Designing a nanobody against a Ferrimonas Hpt domain

A histidine, the residue Hpt domains use to relay phosphoryl groups, stands out in the helical site studied here. The target is an Hpt domain-containing protein from Ferrimonas, and the binder is a nanobody. All structures and binding effects below are computed, not measured.

Target: MAVILNETCIDNLAADAGEDLLGELITVFIDEMEHRQEQVREANVMGQYQELAHSIKGSALTFGADALAEIAKEIEHRSKDQDQEVTAKLPELELCLKQTREQYQNYLNKLP

Starting nanobody: EVQLVESGGGLVQAGGSLRLSCVASGIDIDDSLLAWYRQPPGNERDWVATIFALSTIYADSVKGRFTVSRDNAKNTLYLQMNSLEPEDTATYYCWDFRNAIWGQGTLVTVSS

Predicted starting complex, target first:
Amino acid sequence: MAVILNETCIDNLAADAGEDLLGELITVFIDEMEHRQEQVREANVMGQYQELAHSIKGSALTFGADALAEIAKEIEHRSKDQDQEVTAKLPELELCLKQTREQYQNYLNKLP
Amino acid sequence: EVQLVESGGGLVQAGGSLRLSCVASGIDIDDSLLAWYRQPPGNERDWVATIFALSTIYADSVKGRFTVSRDNAKNTLYLQMNSLEPEDTATYYCWDFRNAIWGQGTLVTVSS
């Protein structure tokens, strides 16, 4: 099952960025996911779902939010195919965005 | 295939300005975590600045002098460097955190 926070990916980010920068990067990621959650609530056409899902997927893969990336990937795919059942997936996306922000905030709070 | 190509380096006198470009292919820079790094001659690679979504973060040594921006239509990341000092002499690289890809670098030489 996909994890909410992939520690291997975070370790790689930390190695490349250093611990001081990592905290700022995670803060930016959390803020972006909050913004994306607001956009998801406002979206009501397939093109918006596709664009938002594409962006969320990219950011999630970068930060190791694998569960979020997996849901975003599915929504992007269904939206591109004009699959009307994608709207049933939006509550799951919103829940995963909330869970992801919470877990990354907990991780941020534990950084030295 | 993801590729990053830096350009715009050269010889400049202290107090001068340069604008570096990083042209990306294979990624969308508007939803990517990208950074500028620099490697002074004979030294380790140092972080300069990061751009992600609507946020930019700068190393203390360049704050107020350097500005990162992007042009999504050209898929290009920029580094505007003002008030250059001899200590800014380095090969400048752009970096994509998600794909772990460097560009080839562009040399900036600041003479006194």

Numbering runs sequentially along each chain, not by an antibody scheme. Every swap is in the binder, and each mutant is built on and compared with the incumbent, the best design so far.

1. Could A53N and S55L in CDR2, with F97E in CDR3, weaken the interaction with the target? Prediction: yes, greatly. Before the swaps, Ala53 touches target Glu32, Ser55 touches Val28, and Phe97 lies against Leu13, Asp16 and Ala17. The mutant cannot be placed reliably. A carboxylate beside Asp16 may be repelled, but the swaps cannot be judged separately.

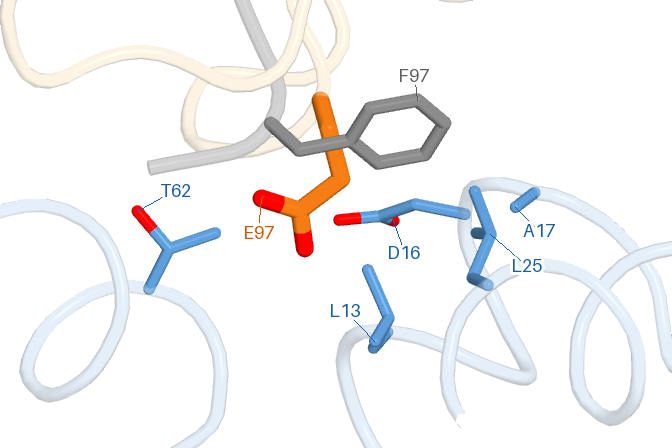
F97E near target Leu13, Asp16 and Ala17, with the old side chain gray, the new one orange and target residues blue. These views use one predicted model apiece and draw its polar contacts as dashes; only those that persist from model to model count as bonds in the text.

2. Does L54F in CDR2 make the association less stable? Prediction: no, stability is about the same. Leu54 has no lasting contact, whereas the ring reaches target Glu32 and His35. Meanwhile binder Leu33 leaves target Leu25, which may cancel the gain. Leucine stays.

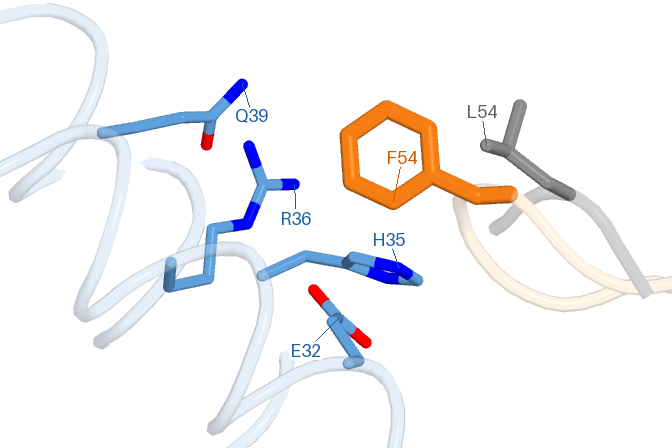
L54F with target Glu32, His35 and Arg36.

3. Does the CDR3 mutant W95D lose or gain affinity? Prediction: it loses affinity. Trp95 rests against target Asp16, and with aspartate the binding position becomes uncertain. The swap removes a broad surface and probably brings like charges together.

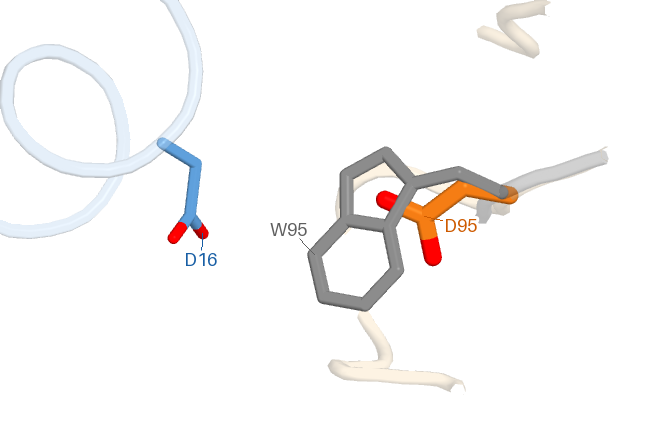
W95D laid onto the earlier design's pose, beside target Asp16.

4. Tighter or looser binding after D31Q in CDR1? Prediction: neither, really. Asp31 only grazes target His54, Ser55 and Ser59, while glutamine hydrogen-bonds to Arg36 and touches Ser55. The new bond may do little more than replace one to water. The incumbent stands.

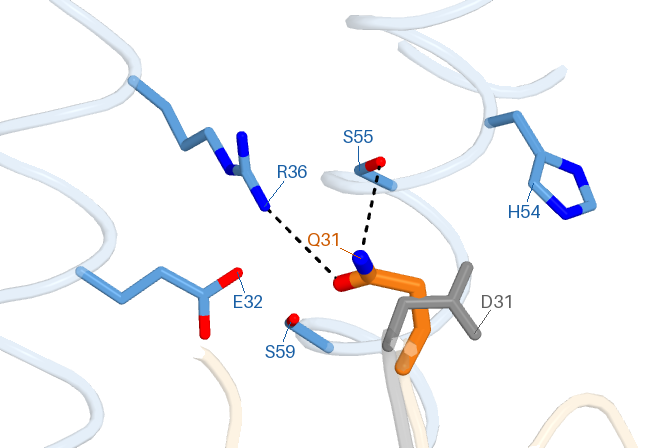
D31Q with target Arg36, His54, Ser55 and Ser59.

5. What does I57L in CDR2 do to complex formation? Prediction: it favors the complex. Ile57 contacts target Leu21 and Glu24, whereas leucine keeps Glu24 and trades Leu21 for Val28. Branching farther from the backbone may fit this stretch of helix better. This mutant becomes the incumbent.

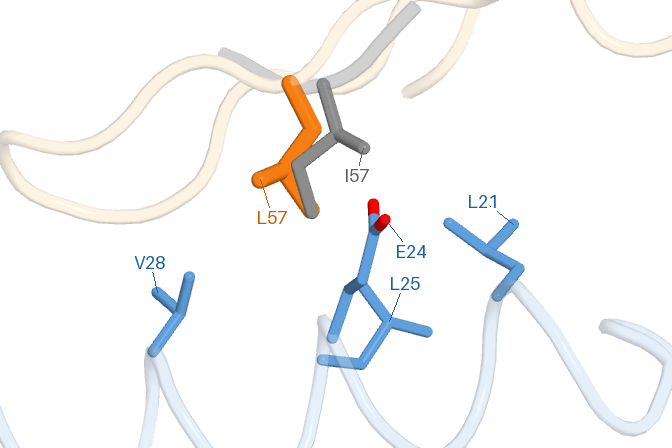
I57L with target Leu21, Glu24 and Val28.

6. Does L57N, at the same position, reduce the binder's hold? Prediction: yes, severely. Leucine's fit against target Glu24 and Val28 gives way to a complex with no dependable arrangement. Asparagine is similar in shape, but its polar amide is probably costly to bury against valine.

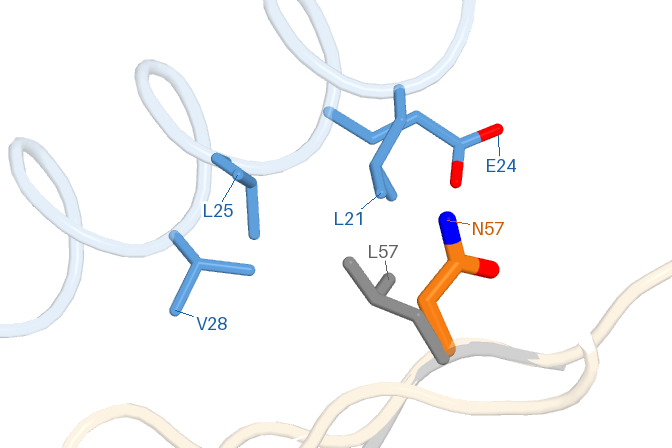
L57N laid onto the earlier design's pose, near target Glu24 and Val28.

7. Could R98W in CDR3 weaken the interaction? Prediction: yes, greatly. Arg98 lies against target Leu61, and the tryptophan mutant finds no convincing placement. A leucine neighbor might seem to invite an aromatic ring, but arginine's flexible chain can pack while leaving its charge in water, which a rigid indole cannot imitate.

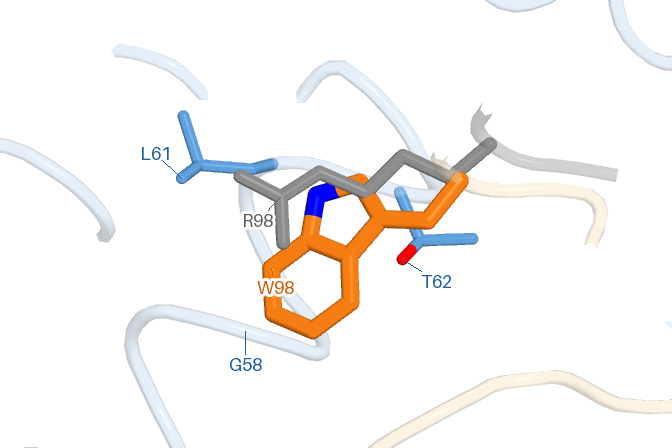
R98W with target Gly58, Leu61 and Thr62.

8. Does R98F, with a smaller ring, make the association less stable? Prediction: yes, far less stable. Again arginine's contact with target Leu61 is replaced by an uncertain complex. Tryptophan's size alone is therefore an unlikely explanation, and lost flexibility or charge may matter more.

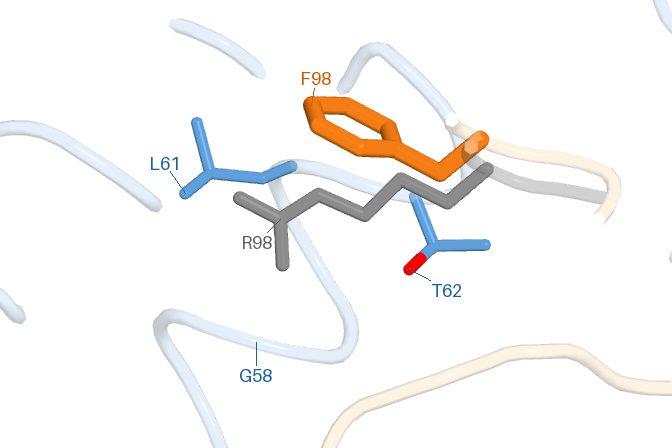
R98F with target Gly58, Leu61 and Thr62.

9. Is affinity lost or gained when L54F and S55L in CDR2 join F97L in CDR3? Prediction: much is lost. In the incumbent, Leu54 has no steady partner, Ser55 touches target Val28, and Phe97 covers Leu13, Asp16 and Ala17. The mutant does not settle on the target. L54F alone was neutral earlier, so suspicion falls on the other swaps without singling out either.

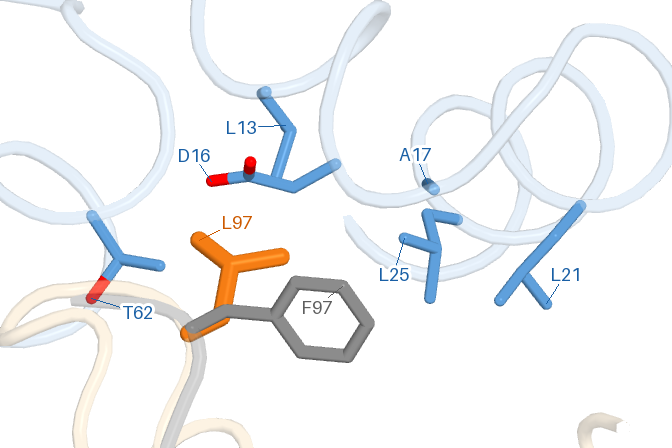
F97L laid onto the earlier design's pose, near target Leu13, Asp16 and Ala17.

10. Tighter or looser binding after F97I alone? Prediction: much looser. Without the CDR3 ring on target Leu13, Asp16 and Ala17, no reliable binding position emerges. Hydrophobic character is apparently not enough, and this patch seems to need phenylalanine's broad, flat face.

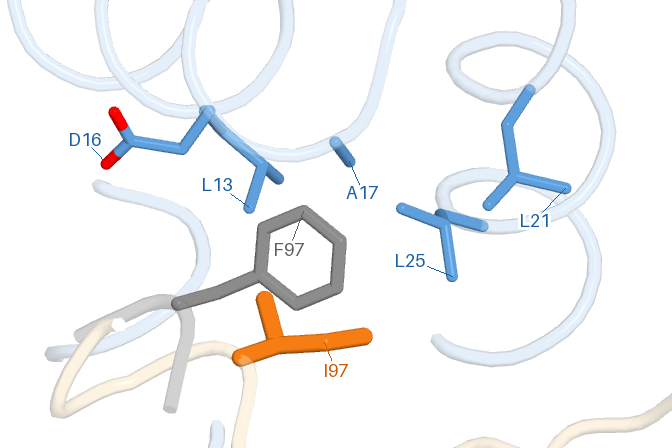
F97I with target Leu13, Asp16 and Ala17.

11. How does L57V in CDR2 affect complex formation? Prediction: it strongly disfavors the complex. Leucine spans target Glu24 and Val28, while the valine mutant cannot be positioned with confidence. Taken with isoleucine and asparagine, this suggests the position needs both a nonpolar side chain and enough reach.

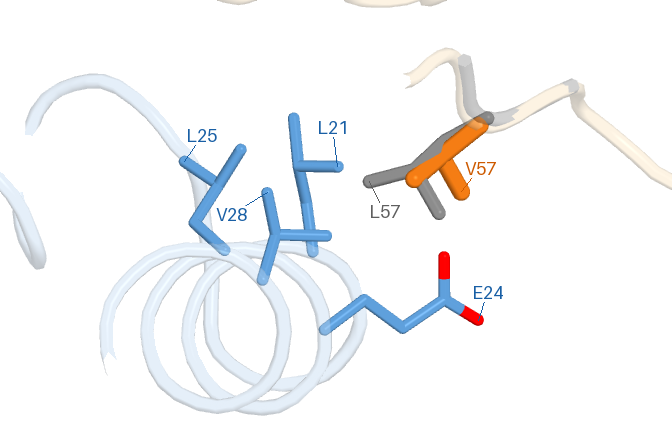
L57V laid onto the earlier design's pose, near target Glu24 and Val28.

12. Do D28S in CDR1, F52W in CDR2 and R98L in CDR3 together reduce the hold? Prediction: yes, severely. Beforehand, Asp28 brushes target His54, Phe52 sits among Val28, Glu32, Ser59 and Phe63, and Arg98 meets Leu61. Afterward the placement is unclear. Crowding by tryptophan and the loss of arginine are both plausible causes, but neither is isolated.

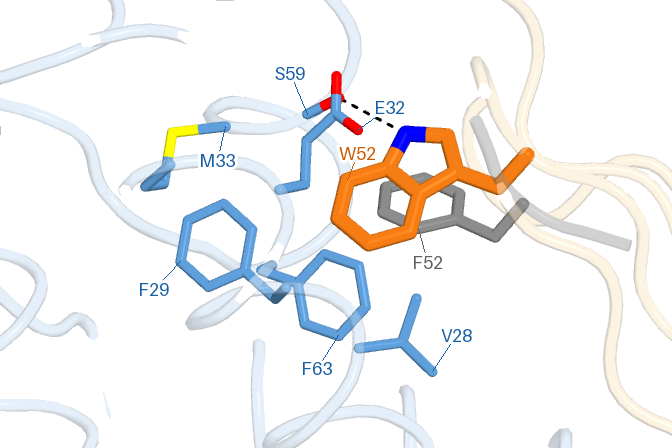
F52W with target Val28, Glu32, Ser59 and Phe63.

13. Could A100R in CDR3 weaken the interaction? Prediction: unlikely; it should strengthen it. Ala100 makes no sustained contact, but arginine reaches target Asn12 and forms a salt bridge with Asp16. Binder Arg98 also picks up target Thr62. Pairing opposite charges probably explains the gain, and this mutant takes over as incumbent.

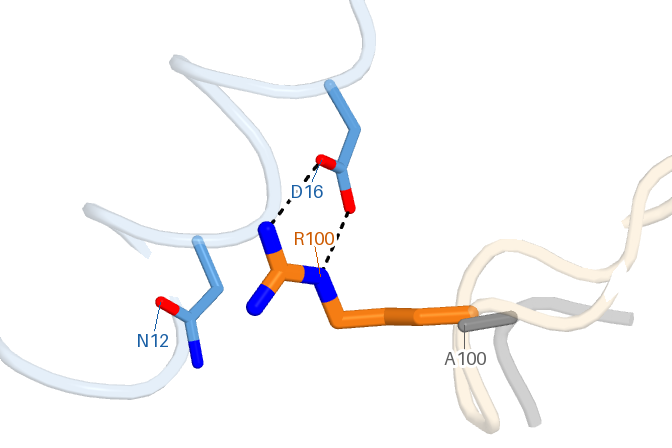
A100R with target Asn12 and Asp16.

14. Does F52L in CDR2 make the association less stable? Prediction: no, it becomes more stable. Leucine keeps the ring's nonpolar partners, target Val28 and Phe63, and gives up Glu32 and Ser59. Binder Ala53 also leaves Glu32, but Leu54 now packs against target Glu32 and Arg36, and binder Asp30 hydrogen-bonds to target His54. The smaller side chain may let the loops settle more closely. The swap is kept.

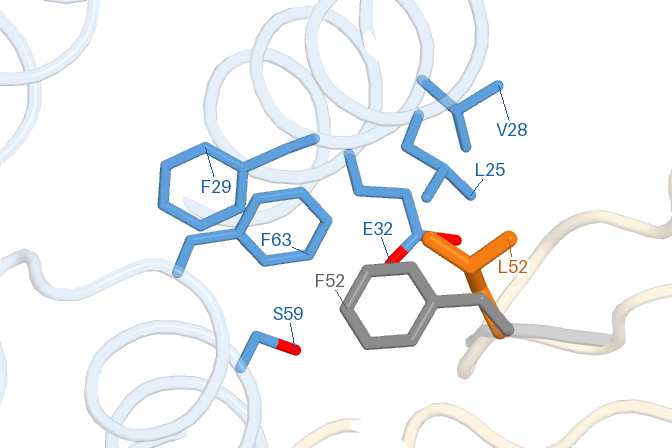
F52L with target Val28, Glu32, Ser59 and Phe63.

15. Does the CDR1 mutant D28E lose or gain affinity? Prediction: neither. Asp28 only skims target His54, and the longer glutamate hydrogen-bonds to it. As at position 31, an extra polar contact seems to add little, so aspartate stays.

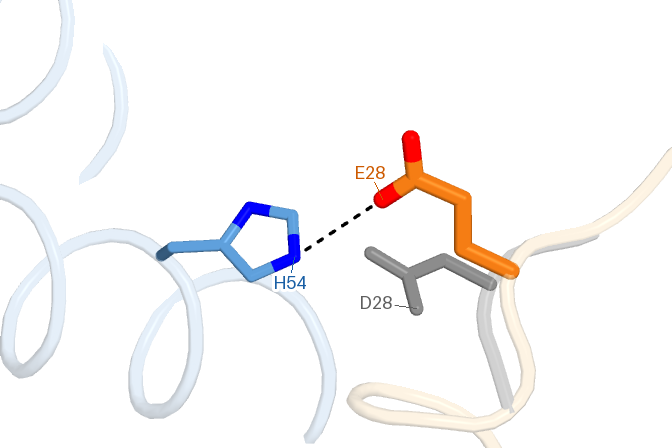
D28E beside target His54.

16. Tighter or looser binding after L33I in CDR1, L54I in CDR2 and N99D in CDR3? Prediction: tighter. Ile33 retains target Thr62 and Phe63 but drops Leu25. Ile54, like the leucine before it, packs against Glu32, His35 and Arg36 and makes a backbone hydrogen bond with Glu32. Position 99 has no steady contact either way. The contacts do not explain the gain, and no single swap can be credited. All three pass into the new incumbent.

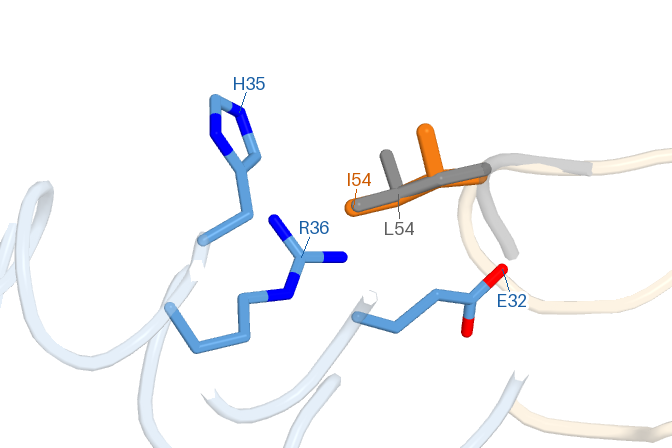
L54I with target Glu32, His35 and Arg36.

17. What do I54V in CDR2, plus F97Y and R98N in CDR3, do to complex formation? Prediction: they strongly disfavor it. Val54 keeps target Glu32 but loses His35 and Arg36. Tyr97 keeps Leu13, Asp16 and Ala17 but loses the contact Phe97 now has with Leu25. Asn98 scarcely reaches Leu61 and Thr62, where arginine packed. Binder Asp31 exchanges packing on target His54 and Gly58 for a hydrogen bond to His54. Thinner packing in several places probably accounts for the loss.

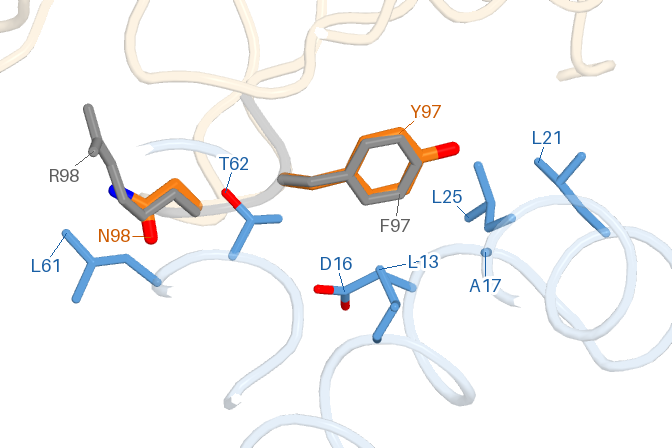
F97Y and R98N with target Leu13, Asp16, Ala17, Leu25, Leu61 and Thr62.

18. Does R98Q on its own reduce the hold? Prediction: yes, it does. Glutamine in this CDR3 position keeps target Thr62 but loses Leu61. Every replacement tried here lacks arginine's combination of length, flexibility and charge, so which property matters most remains open.

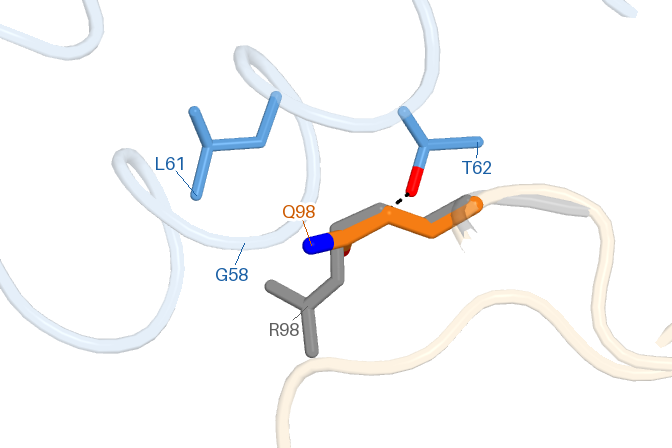
R98Q with target Gly58, Leu61 and Thr62.

The best design overall is mutant 16, which carries L33I, F52L, L54I, I57L, N99D and A100R. It is predicted to bind far better than the starting nanobody, with a confidently modelled interface.

Final nanobody: EVQLVESGGGLVQAGGSLRLSCVASGIDIDDSILAWYRQPPGNERDWVATILAISTLYADSVKGRFTVSRDNAKNTLYLQMNSLEPEDTATYYCWDFRDRIWGQGTLVTVSS

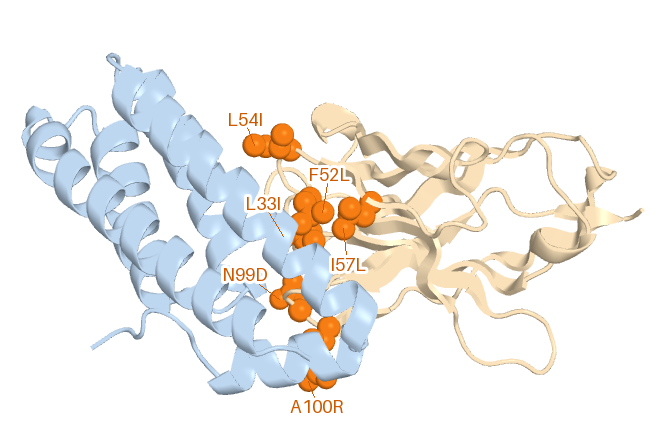
The whole final complex, with the target pale blue, the binder pale orange and side chains that differ from the start as orange spheres.

What does this target want from a binder? The predictions favor well-fitted nonpolar side chains across its helices. Binder Phe97 covers target Leu13, Asp16, Ala17 and Leu25. Leucine suits position 52, against Leu25, Val28 and Phe63, and position 57, against Glu24 and Val28. Binder Ile33 meets target Thr62 and Phe63, and Ile54 meets Glu32, His35 and Arg36, though neither isoleucine is tested alone.

Around target Asp16, the predictions favor tryptophan at 95 and a salt-bridging arginine at 100, while arginine at 98 best serves Leu61 and Thr62. In the final model, binder Asp30 and Ser55 also hydrogen-bond to target His54 and Glu32, respectively, but the extra hydrogen bonds tried from positions 28 and 31 bring no clear predicted gain. The changes to avoid, by these predictions, are acidic side chains facing Asp16, short or polar residues at 57, and replacing Phe97 or Arg98.